Student: The target is a DUF1236 domain-containing protein from Acinetobacter.

Target sequence: MKTHWLLAASLALTAPALTLAAEETNSITTPDRVALTLGDSVQEMQTRMRASPIKVNSYELPATEKPNTLAVDYTYEIENMQYIITIVNNYVYKIKKENLDK

Starting nanobody: QVQLVESGGGSVQAGGSLRLSCAASGKTLRGMAVGWFRQAPGKEREGVAALNIILESTYYADSVKGRFTVSLDNAKNTVYLQMNSLKPEDTALYYCAAAEGHGEDGLDPENYEYWGQGTQVTVSA

A model of the two together, with the target as the first chain:
């Protein structure tokens, strides 16, 4: 009992959550219940997210990835989730998600 | 998750042309890196052409530059390899491959996760 409780007190298993930056993913389920996937257009993103982004940030991709290429991050908060969707050349290039809950 | 099916191979005389197709199911190719590879008898597999559609990046082996063109038909979720001015040394089994994400070396087969079964191209003198 106590030894299992001491190992259960290895709250270190609960601490790994502190290491979770936004998770990169190739697809998400949107409020429209239609998936948003890498390669979808910016218009599809705007339609499916059904909300205004809370932040929009533009920057150049690292030259090692593609020189002279503009990227735009659209940040959404929907319920308990934050999504950062990166648009390049009018298409979804990267999706990051994070559960904002507890 | 991604299934790739090559087609369009066949026999042609030197100087001729062929167009290979790689039809994908499971995911849209626009969100992936896609490449064409070939393996001749007794040789190792080598990169031929690659495409990252979102970045608008294309890569070609030196031996095919100016003769081969890689392209996408987004509506059909299909990548093509147009092969012109074919030479006997182009004879090989041609593979389509894909990867999620954005590999730096598009012609390195180790960067690819999904592979088709291949389509044979034979170029006679």
């Amino acid at each position: 009992m106590k030894t299992h409780w001491l190992l259960a007190a290895s709250l270190a298993l609960t601490a790994p959550a502190l290491t979770l930056a936004a998770e990169e993913t190739n697809s998400i389920t949107t409020p429209d219940r239609v998936a948003l996937t890498l390669g979808d257009s910016v218009q599809e993103m705007q339609t499916r997210m059904r909300a205004s982004p809370i932040k929009v940030n533009s920057y150049e991709l690292p030259a090692t990835e593609k020189p002279n290429t503009l990227a735009v991050d659209y940040t959404y908060e929907i319920e308990n989730m934050q999504y950062i969707i990166t648009i390049v050349n009018n298409y979804v290039y990267k999706i990051k998600k994070e559960n904002l809950d507890k | 998750q991604v299934q790739l099916v090559e087609s369009g191979g066949g026999s042609v005389q030197a100087g001729g042309s062929l167009r290979l197709s790689c039809a994908a199911s499971g995911k849209t190719l626009r969100g992936m890196a896609v490449g064409w590879f070939r393996q001749a008898p007794g040789k190792e597999r080598e990169g031929v052409a690659a495409l990252n559609i979102i970045l608008e990046s294309t890569y070609y082996a030196d031996s095919v530059k100016g003769r081969f063109t890689v392209s996408l038909d987004n509506a059909k979720n299909t990548v093509y390899l147009q092969m012109n001015s074919l030479k006997p040394e182009d004879t090989a089994l041609y593979y389509c491959a894909a990867a999620e994400g954005h590999g730096e070396d598009g012609l390195d087969p180790e960067n690819y996760e999904y592979w088709g079964q291949g389509t044979q191209v034979t170029v006679s003198a």

Tutor: All structures and binding outcomes here are computed, not measured.

Student: Numbering sequentially along each chain, the first round changes the nanobody's glycine 31 to tyrosine and glutamate 100 to asparagine. What happens?

Tutor: Gly31, in CDR1, grazes the target's Leu38 and Gly39, while Glu100, in CDR3, hydrogen-bonds to the target's Asn26. The pair is predicted to be damaging, and no reliable binding arrangement emerges. A bulky ring may not fit at 31, or Asn100 may be too short for that bond. The start remains the running best.

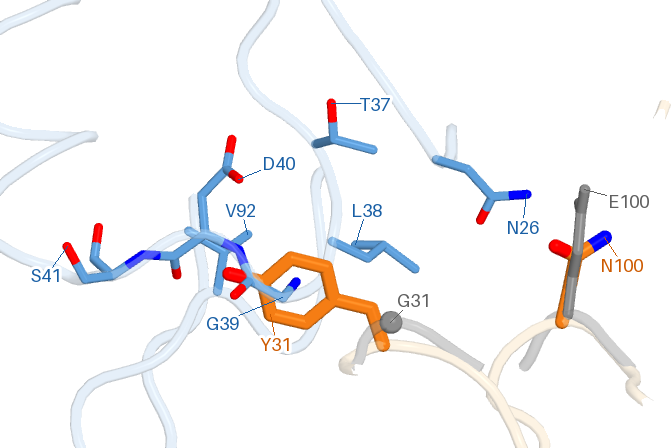
Gly31 to Tyr and Glu100 to Asn, overlaid on the starting pose near Asn26, Leu38 and Gly39, with old side chains gray, new ones orange and target residues blue. Throughout, dashed lines are the polar contacts of just the one model drawn; the text goes by what most predictions agree on, which may be fewer bonds.

Student: What about glycine 31 to threonine with serine 57 to aspartate?

Tutor: Besides Gly31's light contact, this alters CDR2, where Ser57 hydrogen-bonds to the target's Lys66. The result is predicted to be deleterious, with the nanobody's placement uncertain. Aspartate might seem a natural partner for lysine, but any benefit could be masked if position 31 has little room even for threonine.

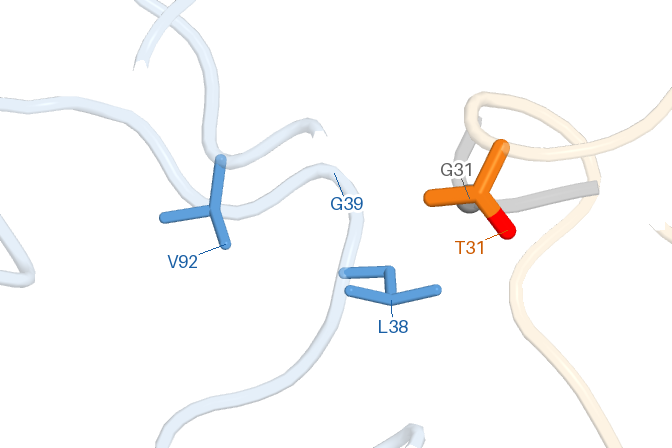
Gly31 to Thr, with target residues Leu38, Gly39 and Val92.

Student: And arginine 30 to proline with leucine 55 to alanine?

Tutor: Arg30 hydrogen-bonds to the backbone of the target's Gly39 and lies against its Tyr91. Leu55 rests on the target's Tyr93 and makes a backbone hydrogen bond to its Lys66. Replacing both is predicted to be damaging. The complex is too uncertain to read, but proline cannot donate arginine's hydrogen bond, and alanine offers less nonpolar surface.

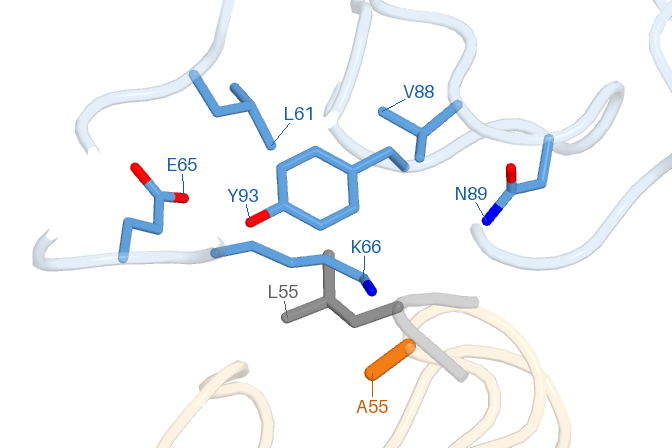
Leu55 to Ala, with target residues Lys66, Val88 and Tyr93.

Student: How do isoleucine 54 to serine and glutamate 56 to aspartate fare?

Tutor: Ile54 nestles against the target's Val88, Tyr91 and Tyr93, its backbone hydrogen-bonding to Asn89. Glu56 has a backbone hydrogen bond to the target's Lys66. This round is predicted to be deleterious, leaving no dependable model of the complex. Small, polar serine probably covers that hydrophobic patch poorly, though the shorter acid may contribute.

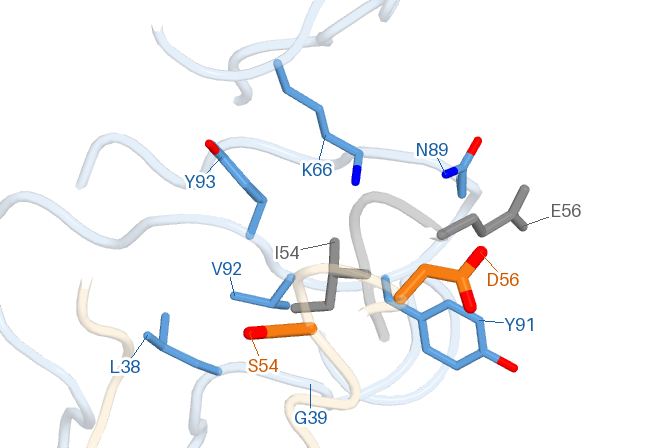
Ile54 to Ser and Glu56 to Asp, with target residues Lys66, Tyr91 and Tyr93.

Student: Next is lysine 27 to serine with glycine 31 to phenylalanine.

Tutor: Both sit in CDR1, with Lys27 brushing the target's Asn26 and Gly31 skimming its Leu38 and Gly39. The combination is predicted to be damaging, and the binding mode is unresolved. Lys27 has little contact to lose, so crowding at 31 is a plausible cause.

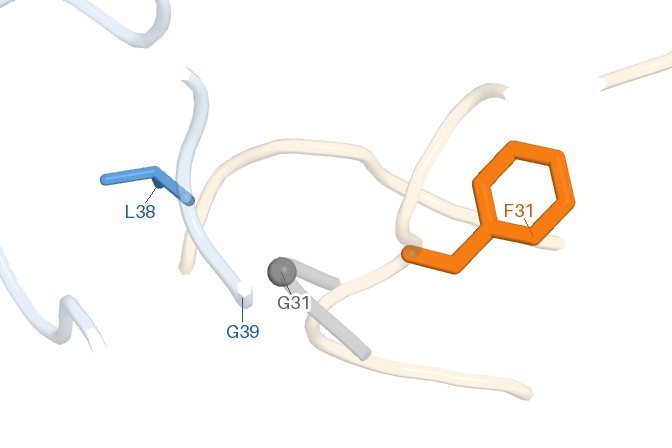
Gly31 to Phe, with target residues Leu38 and Gly39.

Student: Suppose we change arginine 30 to glutamine and leucine 55 to methionine?

Tutor: Those residues lean on the target's Tyr91 and Tyr93, respectively. Although fairly conservative, the edits are predicted to be deleterious together, with no clear docking position. Glutamine may lack arginine's reach to the target's Gly39, and methionine may not reproduce leucine's fit.

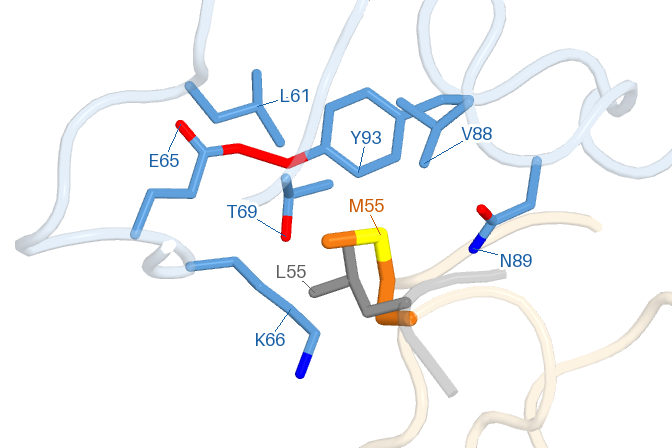
Leu55 to Met, with target residues Leu61, Lys66 and Tyr93.

Student: What if arginine 30 to glutamine comes with leucine 55 to tyrosine?

Tutor: The same contacts with the target's Gly39, Tyr91 and Tyr93 are at stake. This version is also predicted to be damaging, and its orientation is unsettled. Since both rounds share Gln30, that edit could explain both without telling us what position 55 accepts.

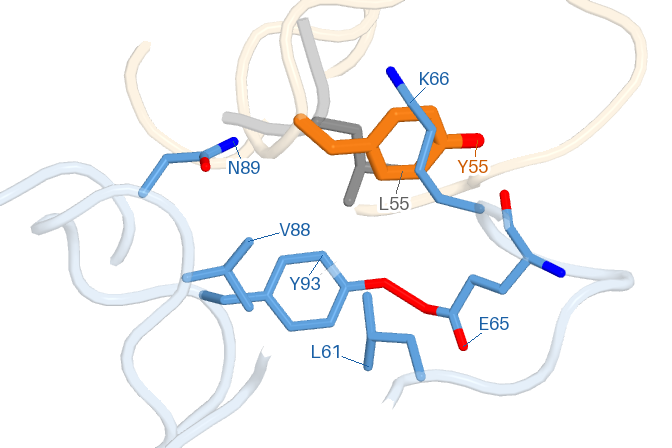
Leu55 to Tyr, overlaid on the starting pose near target residues Glu65, Lys66 and Tyr93.

Student: How about threonine 28 to aspartate and leucine 55 to isoleucine?

Tutor: Thr28 only just reaches the target's Leu38, while Leu55 meets its Lys66 and Tyr93. The pairing is predicted to be deleterious. No trustworthy complex shows why, but a charge beside nonpolar Leu38 or branching nearer the backbone at 55 could be unfavorable.

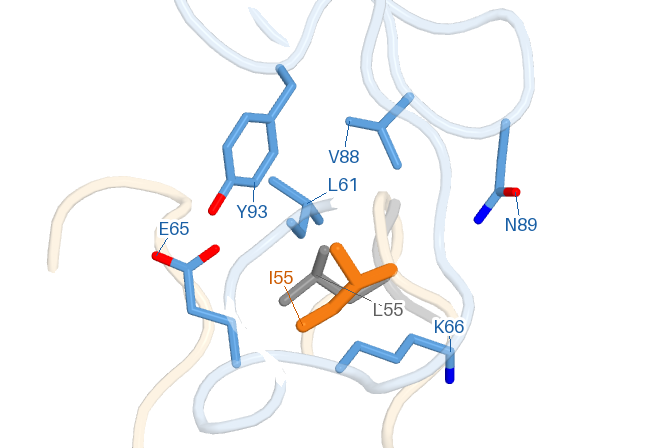
Leu55 to Ile, with target residues Lys66, Val88 and Tyr93.

Student: What follows from histidine 102 to tyrosine and glycine 103 to lysine?

Tutor: In CDR3, His102 sits against the target's Tyr93, and Gly103 has no lasting contact. These edits are predicted to be advantageous, and both enter the running best. Tyr102 keeps the contact with Tyr93, perhaps offering it a broader aromatic face. Lys103 makes no consistent contact, but it could act indirectly, so neither edit gets sole credit.

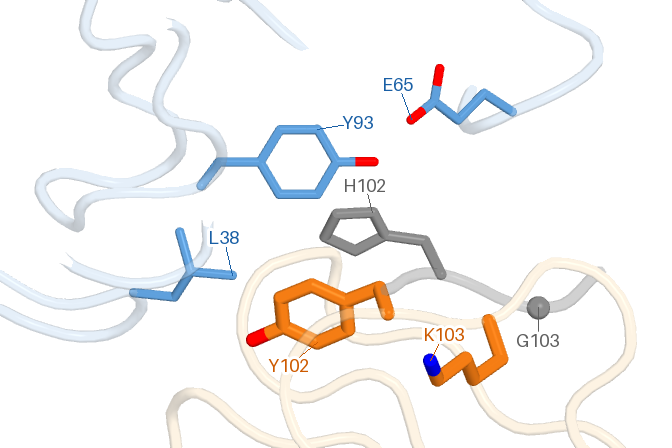
His102 to Tyr and Gly103 to Lys, with target residues Leu38, Glu65 and Tyr93.

Student: On that design, what about arginine 30 to serine and serine 57 to aspartate?

Tutor: Arg30 still engages the target's Gly39 and Tyr91, while Ser57 now only grazes its Lys66. The change is predicted to be strongly deleterious, with no credible placement of the nanobody. Serine is probably too short to replace arginine, although Asp57 now appears in a second losing pair.

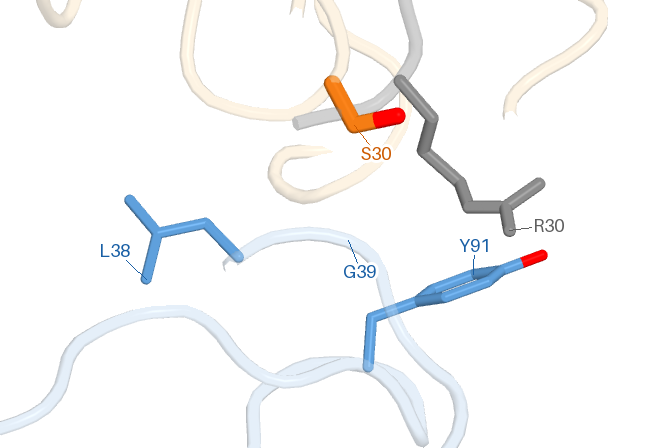
Arg30 to Ser, with target residues Leu38, Gly39 and Tyr91.

Student: And asparagine 52 to alanine with glutamate 113 to lysine?

Tutor: Neither Asn52 in CDR2 nor Glu113 in CDR3 touches the target consistently. Editing them is predicted to be beneficial, so both edits join the running best. The new residues make no stable contacts either, leaving the gain unexplained. Altered loop shape or overall charge is a possibility.

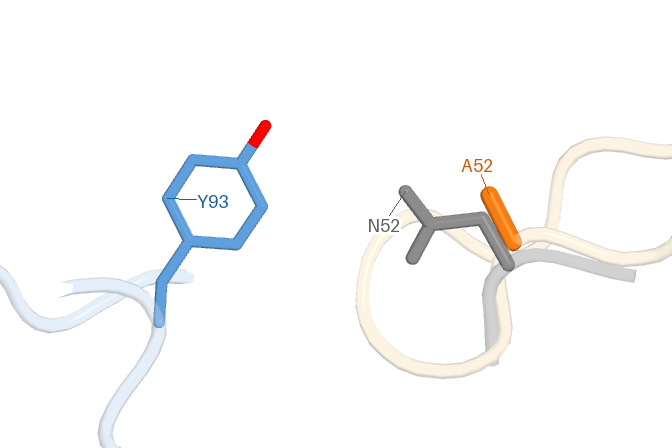
Asn52 to Ala, with the target's Tyr93.

Student: Then comes glycine 31 to leucine with tyrosine 102 to phenylalanine.

Tutor: Gly31 still skirts the target's Leu38 and Gly39, and Tyr102 now lies against its Glu65 as well as Tyr93. This round is predicted to be severely damaging, and the interface cannot be modelled reliably. Phenylalanine keeps the ring and loses only a hydroxyl, so bulk at 31 is a suspect, though the hydroxyl may matter too.

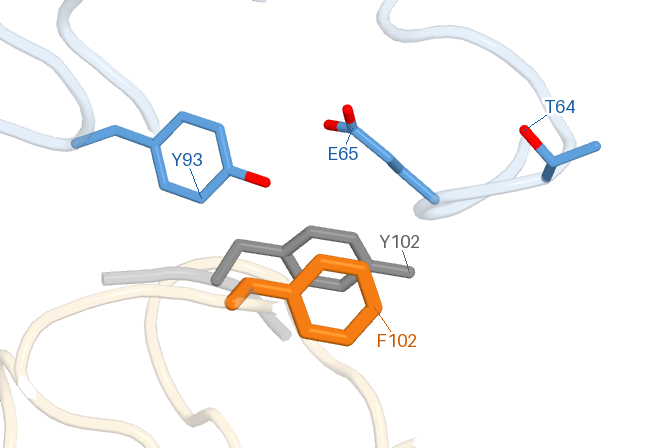
Tyr102 to Phe, overlaid on the running best's pose near target residues Thr64, Glu65 and Tyr93.

Student: What do alanine 33 to leucine and alanine 99 to valine do?

Tutor: Ala33 in CDR1 and Ala99 in CDR3 have no persistent contact with the target. Enlarging them is predicted to be advantageous, and the running best takes both edits. Leu33 and Val99 also stay clear of the target, so contacts do not account for this. They might fill space within the nanobody and steady its loops.

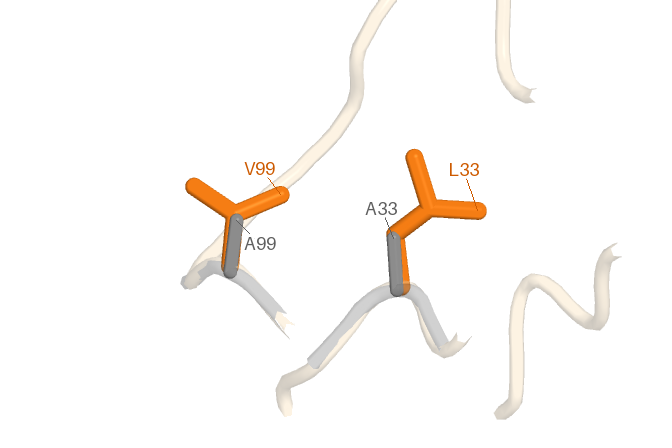
Ala33 to Leu and Ala99 to Val, with no target residue close enough to draw.

Student: How about glutamate 56 to glycine and tyrosine 102 to leucine?

Tutor: Glu56 has its backbone bond to the target's Lys66, and Tyr102 contacts the target's Glu65 and Tyr93. The outcome is predicted to be highly deleterious. Gly56 merely brushes Lys66, and Leu102 keeps Tyr93 but loses Glu65. Glycine's flexibility may loosen the backbone bond, while leucine probably covers less surface than tyrosine.

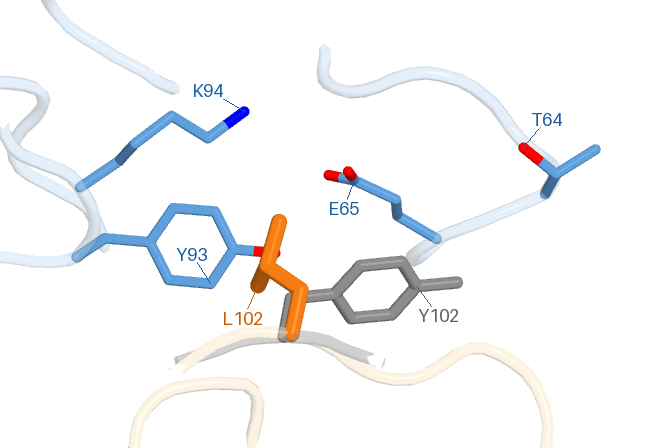
Tyr102 to Leu, with target residues Glu65, Tyr93 and Lys94.

Student: And glycine 31 to phenylalanine alongside tyrosine 102 to leucine?

Tutor: Gly31 borders the target's Leu38 and Gly39, and Tyr102 spans its Glu65 and Tyr93. Together the edits are predicted to be very damaging, with no convincing bound arrangement. Each has appeared in another losing pair, so crowding at 31 and reduced coverage at 102 may both contribute.

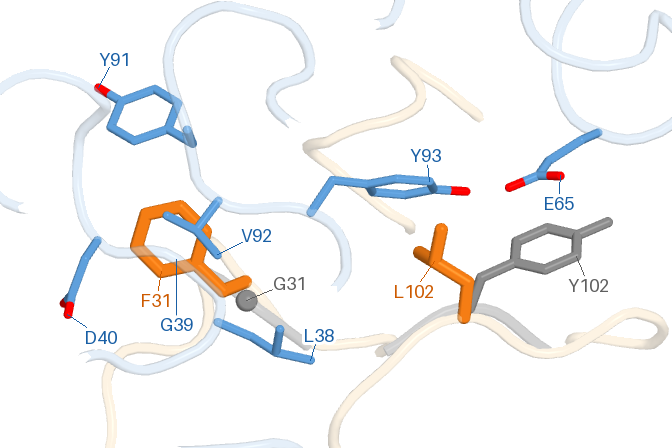
Gly31 to Phe and Tyr102 to Leu, overlaid on the running best's pose near target residues Leu38, Gly39, Glu65 and Tyr93.

Student: What about leucine 55 to isoleucine with tyrosine 102 to arginine?

Tutor: Both residues touch the target's Tyr93, with Leu55 also against its Lys66 and Tyr102 against its Glu65. The pair is predicted to be strongly deleterious. Ile55 retains leucine's contacts, including the backbone bond. Arg102 keeps Tyr93 and forms salt bridges with the target's Glu24 and Glu65, but comes close to its positively charged Lys94. That repulsion and the lost ring may outweigh the salt bridges, though a subtler misfit of Ile55 remains possible.

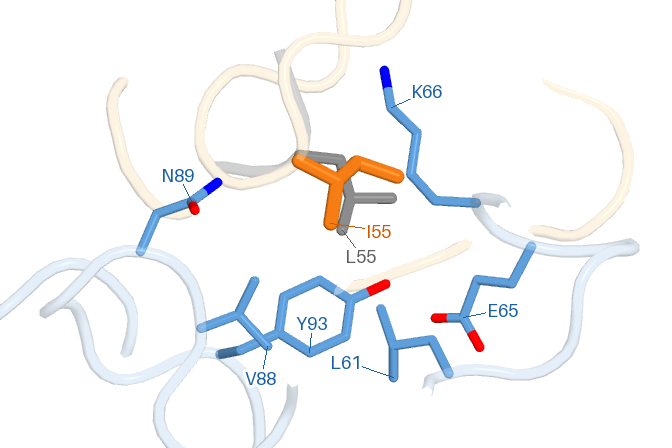
Leu55 to Ile, with target residues Glu65, Lys66 and Tyr93.

Student: How do glycine 31 to aspartate and tyrosine 102 to asparagine turn out?

Tutor: Gly31 lightly contacts the target's Leu38 and Gly39, while Tyr102 rests on its Glu65 and Tyr93. This change is predicted to be severely damaging, and the nanobody's position is uncertain. Aspartate may be as hard to accommodate as the other side chains tried at 31, and asparagine lacks tyrosine's broad face.

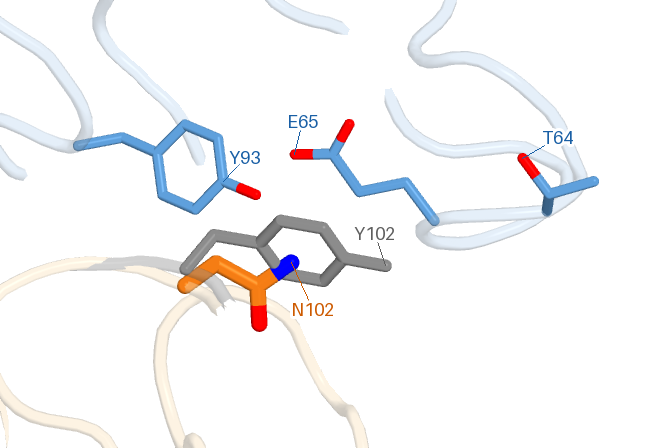
Tyr102 to Asn, overlaid on the running best's pose near target residues Thr64, Glu65 and Tyr93.

Student: And isoleucine 54 to asparagine with serine 57 to alanine?

Tutor: Ile54 covers the target's Val88, Tyr91 and Tyr93, whereas Ser57 hardly meets its Lys66. The round is predicted to be highly deleterious, without a well-defined complex. As with serine earlier, a polar side chain at 54 probably suits this hydrophobic patch poorly.

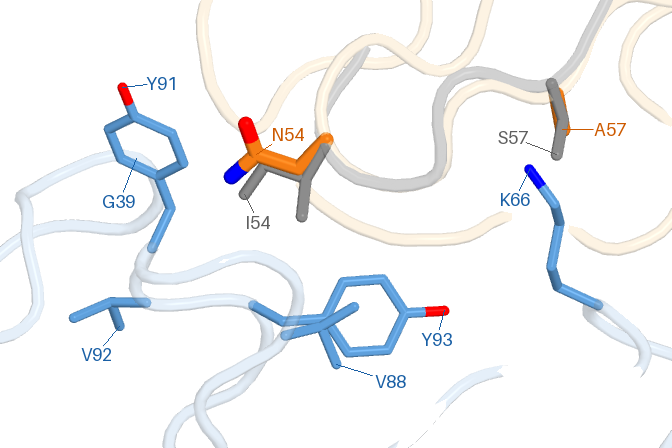
Ile54 to Asn and Ser57 to Ala, overlaid on the running best's pose near target residues Lys66, Val88, Tyr91 and Tyr93.

Student: Which design is best overall?

Tutor: The one carrying Leu33, Ala52, Val99, Tyr102, Lys103 and Lys113. It is predicted to bind far better than the start, and its interface is modelled with confidence.

Final sequence: QVQLVESGGGSVQAGGSLRLSCAASGKTLRGMLVGWFRQAPGKEREGVAALAIILESTYYADSVKGRFTVSLDNAKNTVYLQMNSLKPEDTALYYCAAVEGYKEDGLDPENYKYWGQGTQVTVSA

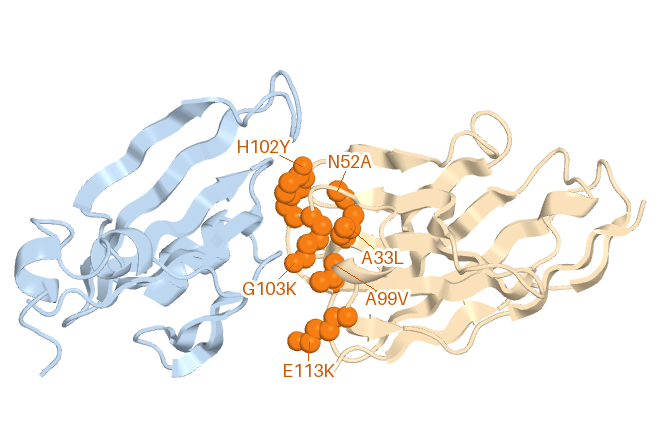
The final complex, with the target pale blue, the nanobody pale orange and side chains that differ from the start as orange spheres.

Student: So what does this target want from a binder?

Tutor: The predictions favor covering the target's strand residues Val88, Tyr91 and Tyr93. On the nanobody, that means a hydrophobic isoleucine at 54, leucine at 55 against Tyr93 and the target's Lys66, and an aromatic tyrosine at 102 against Tyr93 and the target's Glu65. A long arginine at 30 lies along the target's Gly39 and Tyr91, and Glu100 meets its Asn26. Backbone hydrogen bonds link nanobody position 54 to the target's Asn89, and 55 and 56 to its Lys66, so CDR2's shape probably matters too.

The predictions also favor keeping glycine at 31, along with the carried edits outside the interface. They argue against polar residues at 54, shorter ones at 30, and trading Tyr102 for a nonaromatic residue, even one that gains salt bridges. Because every round pairs its edits, each preference at a single position remains an inference.